The target was a bacterial transcriptional repressor.

Target sequence: MLYDYNCPRSPMLYKMTKQRTAILSFLRSQHAHAHPSAEEIYTAVKKAIPSMSLGTVYRNLSFLRDKGIIEEFSFGKDKKMRYEAFVETHAHFTCEKCGTVEDVRFARPDLFIAACGKTLDHEIHKLNISCKGICRNCMKASS

Starting minibinder sequence: RRYRWPFPLYPGGLTPDEIADRAVRSVRDETERRKERTILRLLIEQLRAAMPEFNSTVTAEIEV

All structures and effects on binding described here were computed, not measured.

## Design 1

The binder received phenylalanine in place of Tyr3, glutamine in place of Glu53 and leucine in place of Ala60. Predicted affinity fell, and no reliable complex emerged. In the template (the best design so far), Tyr3 lay against target Leu120, the Glu53 backbone hydrogen-bonded to target Arg136, and Ala60 grazed target Ser130 and Cys131. Leucine may have crowded that strand.

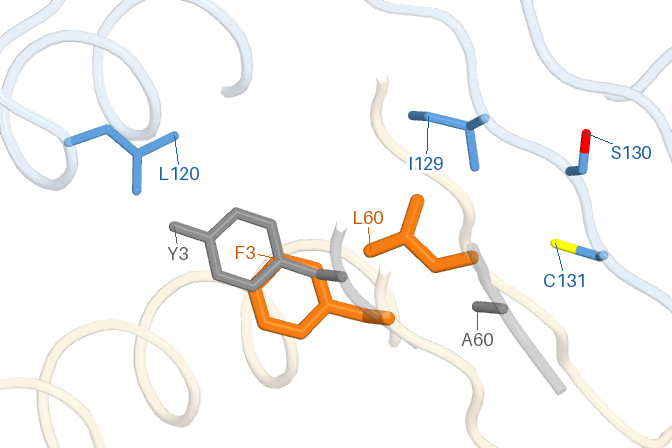
Leu60 and Phe3, overlaid on the earlier pose near target Leu120 and Ile129 to Cys131, with old side chains gray, new ones orange and target residues blue. Only one of the repeated predictions is pictured each time, with dashes for its possible hydrogen bonds; the text follows the consensus of the predictions, so the two can differ.

## Design 2

Valine in place of Leu43, glycine in place of Ala50 and histidine in place of Glu63 were predicted to weaken binding. Val43 still touched target Phe112, and His63 kept the backbone hydrogen bond to target Asn128. The contacts did not explain the decline, although valine and glycine both favor helices less than the residues they replaced.

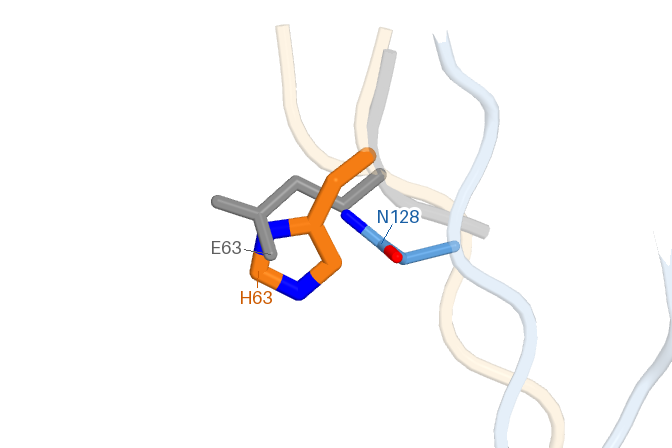
Histidine in place of Glu63, beside target Asn128.

## Design 3

With arginine in place of Leu42, tryptophan in place of Thr57 and glutamine in place of Ala60, the binder was far less likely to bind, by the model. It could not be placed reliably. Leu42 had rested on target Phe112, a probably poor partner for a charged group here, and the other mutations added bulk along the binder's pairing strand.

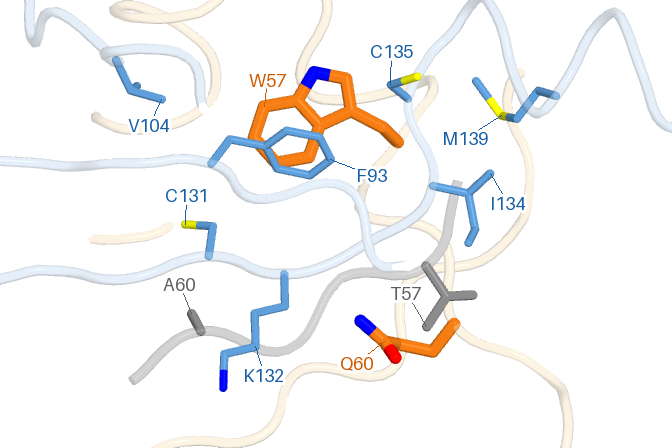
Trp57 and Gln60, overlaid on the earlier pose near target Phe93, Cys131 and Lys132.

## Design 4

Glutamine in place of Lys35, valine in place of Ile39 and aspartate in place of Glu63 left predicted affinity about unchanged. Gln35 kept its contact with target Thr119 and added a hydrogen bond to that residue's backbone. The smaller Val39 still reached target Cys116, Thr119 and Leu120, while Asp63 preserved the strand pairing. The template was retained.

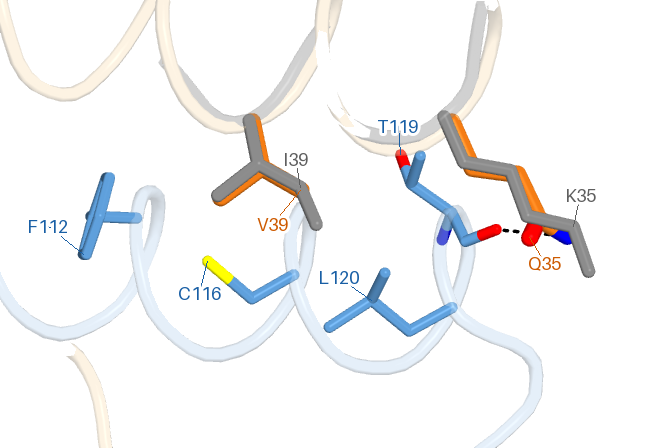
Val39 and Gln35 beside target Cys116, Thr119 and Leu120.

## Design 5

Predicted affinity fell with glutamate in place of Tyr3, isoleucine in place of Lys35 and asparagine in place of Met51. The binding mode became uncertain. Tyr3 and Met51 had covered target Leu120 and Val104, respectively, and shorter polar residues probably suited those nonpolar partners poorly.

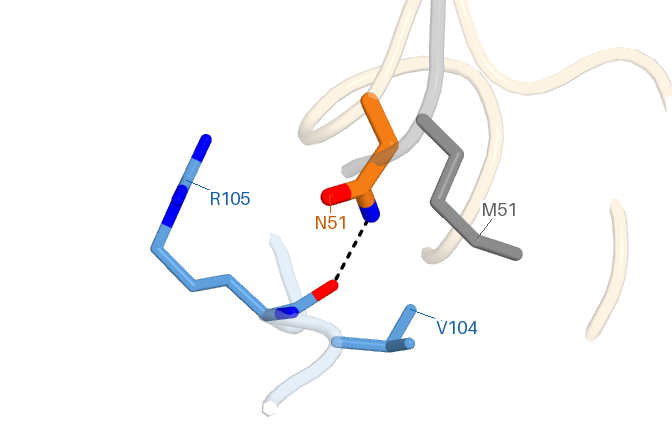
Asparagine in place of Met51, near target Val104 and Arg105.

## Design 6

Asparagine in place of Leu43, leucine in place of Ala60 and serine in place of Glu61 were predicted to weaken binding greatly. No dependable complex formed in the model. Glu61 had bonded to target Ser130 through its backbone, which serine could also do, so a polar residue facing target Phe112 or crowding at position 60 seemed likelier causes.

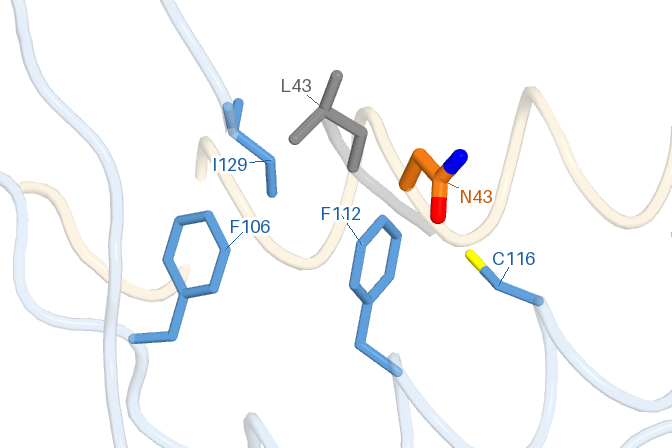
Asn43, overlaid on the earlier pose near target Phe106, Phe112 and Ile129.

## Design 7

This design carried tyrosine in place of Leu43, glutamine in place of Thr59 and methionine in place of Ile62. Predicted affinity fell sharply, with no trustworthy placement. Tyrosine may have been too large beside target Phe112. Thr59 and Ile62, which had met target Lys132 and Ile129, were also β-branched residues of the kind that favors strands.

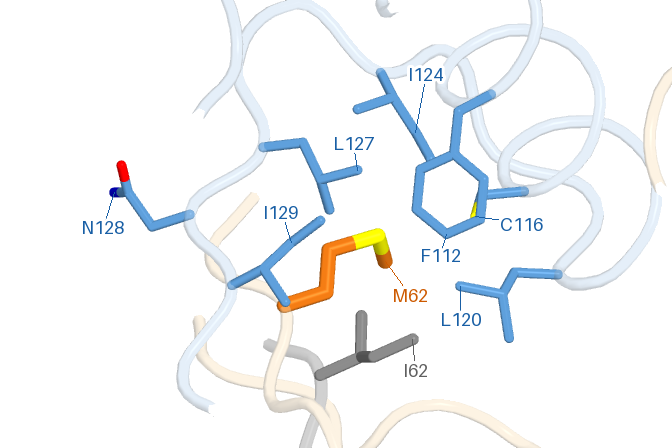
Methionine in place of Ile62, near target Ile124, Leu127 and Ile129.

## Design 8

Histidine in place of Ser56, serine in place of Val58 and leucine in place of Ile62 made little difference to predicted binding. His56 gained a backbone bond to target Ile134, and Ser58 hydrogen-bonded to target Glu96 and Lys132. Leu62 reached target Phe112 and Leu127 as well as Ile129. Losses elsewhere, including the contact between binder Ile39 and target Cys116, may have offset these gains. The template stood.

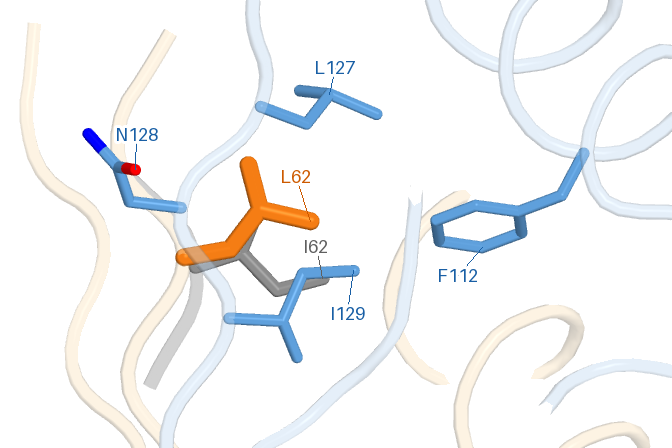
Leucine in place of Ile62, among target Phe112, Leu127 and Ile129.

## Design 9

Methionine in place of Leu42, tyrosine in place of Phe54 and isoleucine in place of Ser56 raised predicted affinity, and this design became the template. Met42 spanned target Phe112 and Ala115. Tyr54 left target Phe93, Ile134 and Cys135 to lie against and hydrogen-bond with target Arg136, while Ile56 moved from target Met139 to cover Phe93.

The binder shifted, and its strand changed register: Thr57 replaced Thr59 opposite target Lys132. Binder Leu43, Leu47 and Met51 gained contacts with target Phe106, Ile129 and Cys131, respectively. Broader nonpolar burial plausibly explained the gain, though no mutation was tested alone.

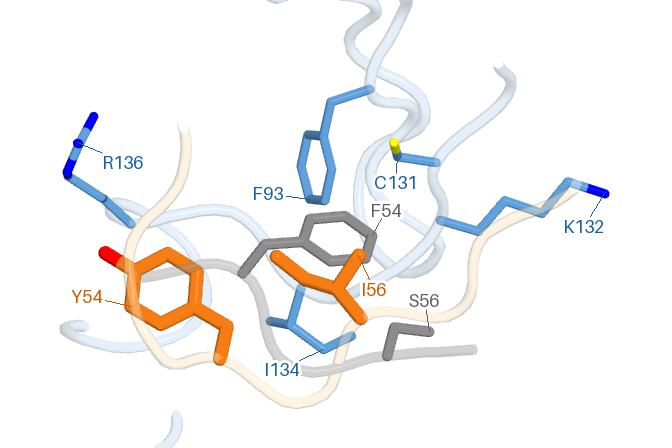
Tyr54 and Ile56 near target Phe93 and Arg136, with the old binder overlaid on the new pose.

## Design 10

Arginine in place of Met51, glutamate in place of Thr57 and aspartate in place of Glu61 made the binder much less likely to bind, by the model. Arg51 formed a salt bridge with target Glu102 but gave up methionine's contacts with target Phe93 and Cys131. Glu57 approached the like-charged target Glu96, and binder Leu47 lost target Phe106 and Ile129. The salt bridge apparently could not compensate.

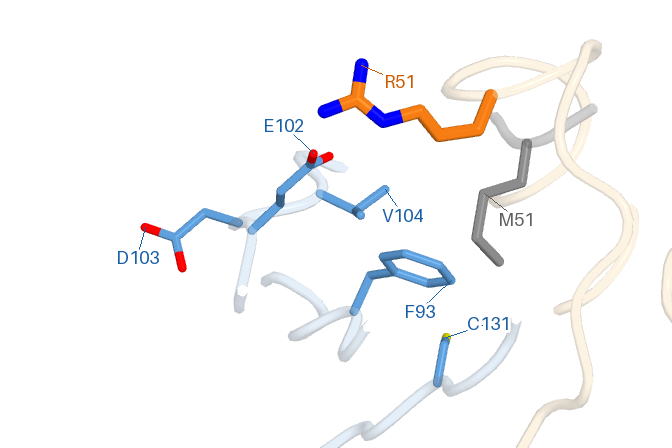
Arginine in place of Met51, near target Phe93, Glu102 and Val104.

## Design 11

On its own, glutamate in place of Thr57 was predicted to strengthen binding, and it was carried forward. The backbone bond to target Lys132 persisted, and binder Ile62 gained contact with target Cys116. Attraction to the lysine was conceivable, but no salt bridge appeared. The result suggested that design 10 had suffered from its other mutations or their combination with this one.

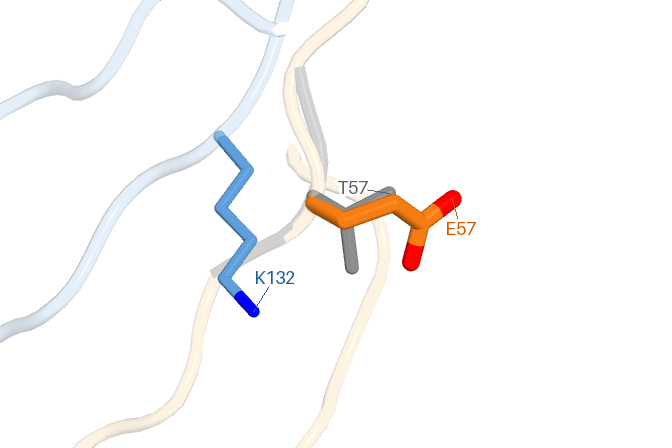
Glutamate in place of Thr57, beside target Lys132.

## Design 12

Predicted affinity rose with glycine in place of Ser26, glutamine in place of Glu36 and glutamate in place of Gln46, giving a new template. Positions 26 and 36 made no lasting target contact, and Glu46 lay against target Phe106 as glutamine had. Binder Lys35 gained target Leu120, while binder Leu47 lost target Ile129. These small changes offered no clear explanation.

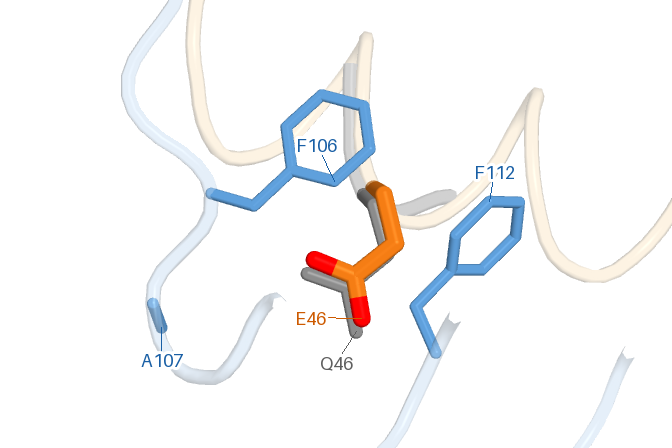
Glutamate in place of Gln46, near target Phe106, Ala107 and Phe112.

## Design 13

Aspartate in place of Glu18, arginine in place of Lys35 and phenylalanine in place of Tyr54 lowered predicted affinity steeply. Position 18 stayed off the interface. Arg35 kept target Thr119 but lost Leu120, and binder Ile62 lost target Cys116. Phe54 retained target Phe93 and Arg136 and added Met139. The missing hydroxyl may have mattered, but the contacts hardly accounted for so large a drop.

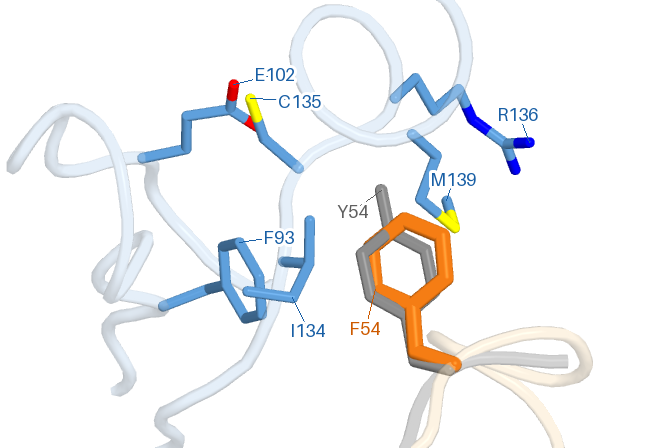
Phenylalanine in place of Tyr54, near target Phe93, Arg136 and Met139.

## Design 14

Proline in place of Asn55 was predicted to weaken binding. Asparagine had only skimmed target Lys132 to Ile134, whereas proline touched target Met139 and the binder shifted. Binder Lys35, Leu43 and Leu47 lost target Leu120, Ile129 and Phe106, respectively, and binder Arg4 neared the like-charged target Lys132. Proline's rigid backbone probably forced this poorer fit, despite new hydrogen bonds from binder Glu46.

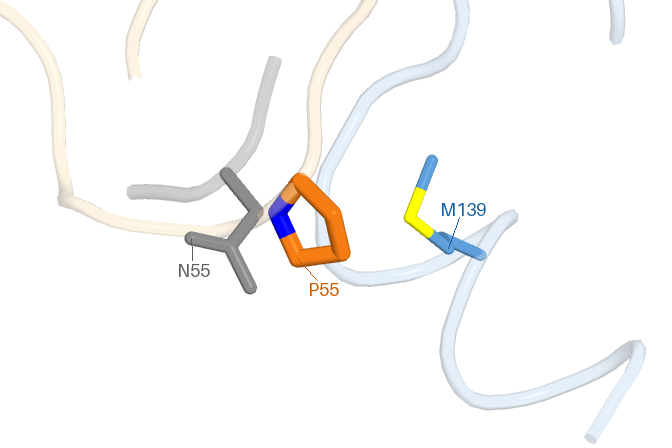
Pro55 beside target Met139, with the old binder overlaid on the new pose.

## Design 15

With alanine in place of Lys35, lysine in place of Leu43 and serine in place of Thr59, predicted affinity fell heavily. The complex was no longer well defined. Leu43 had sat among target Phe106, Phe112 and Ile129, where burying a charge would likely be costly. Alanine also lacked the reach that had brought Lys35 to target Thr119 and Leu120.

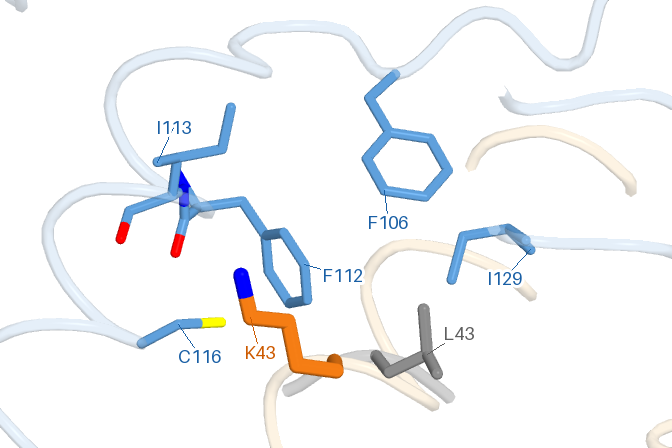
Lys43, overlaid on the earlier pose near target Phe106, Phe112 and Ile129.

## Design 16

Histidine in place of Leu47, arginine in place of Pro52 and phenylalanine in place of Ile56 left the binder far less likely to bind, by the model. Its position was unresolved. Histidine brought polarity to a contact with target Phe106, and phenylalanine may have overfilled the space beside target Phe93, Cys131 and Lys132. Losing proline may also have loosened the binder's loop.

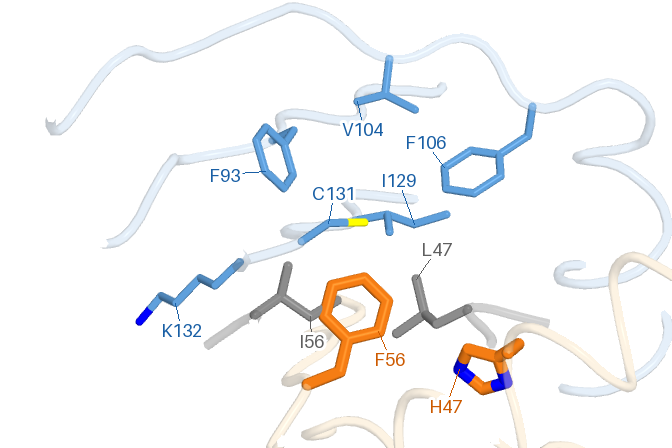
Phe56 and His47 near target Phe93, Phe106 and Cys131.

## Design 17

Serine in place of Ile39, phenylalanine in place of Met42 and glutamine in place of Ile62 were predicted to weaken binding severely, and no credible arrangement remained. Both isoleucines had contacted target Cys116, with Ile39 also covering target Leu120 and Ile62 covering target Ile124 and Leu127. Polar replacements probably undermined that cluster.

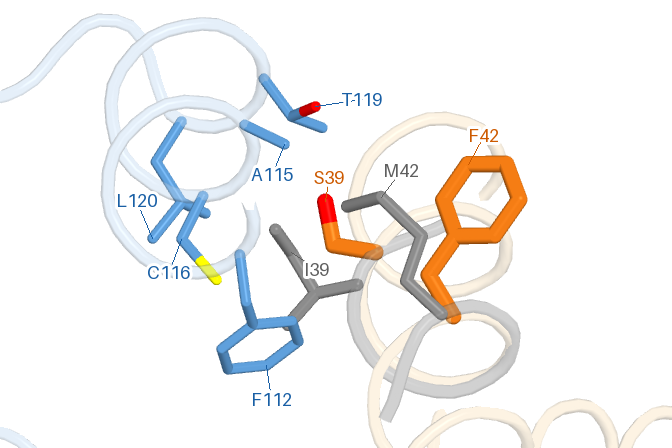
Ser39 and Phe42, overlaid on the earlier pose near target Phe112, Cys116 and Leu120.

## The resulting binder

Design 12 was the best overall, combining the mutations of designs 9, 11 and 12. Its interface was modelled with confidence, and its predicted affinity was far above that of the starting design.

Final sequence: RRYRWPFPLYPGGLTPDEIADRAVRGVRDETERRKQRTILRMLIEELRAAMPEYNIEVTAEIEV

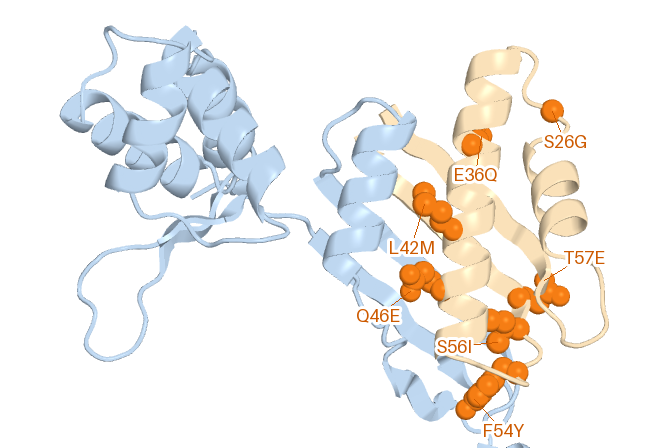
The final complex, with the target pale blue, the binder pale orange and side chains that differ from the start as orange spheres.

## What the predictions favored

The predictions favored a binder helix covering the target's nonpolar surface, alongside a strand paired with target His125 to Lys132. Because most mutations came in groups, preferences at single positions remained inferences.

On the helix, medium-sized nonpolar side chains suited binder positions 39, 42, 43 and 47, facing target Phe106, Phe112, Cys116 and Leu120. Every design that replaced Leu43 fared worse. Position 35 accepted lysine or glutamine against target Thr119. Around target Phe93, the favored binder residues were Met51, Tyr54 and Ile56.

The strand bonded mainly through its backbone at positions 57, 59, 61 and 63, with glutamate preferred over threonine at 57. Position 62 suited isoleucine or, in the starting register, leucine. The predictions argued against polar or charged residues at the nonpolar contacts, aromatic bulk at 42, 43 or 56, enlarging Ala60, and proline at 55. Added hydrogen bonds or salt bridges brought no predicted benefit in designs that gave up nonpolar packing without replacing it.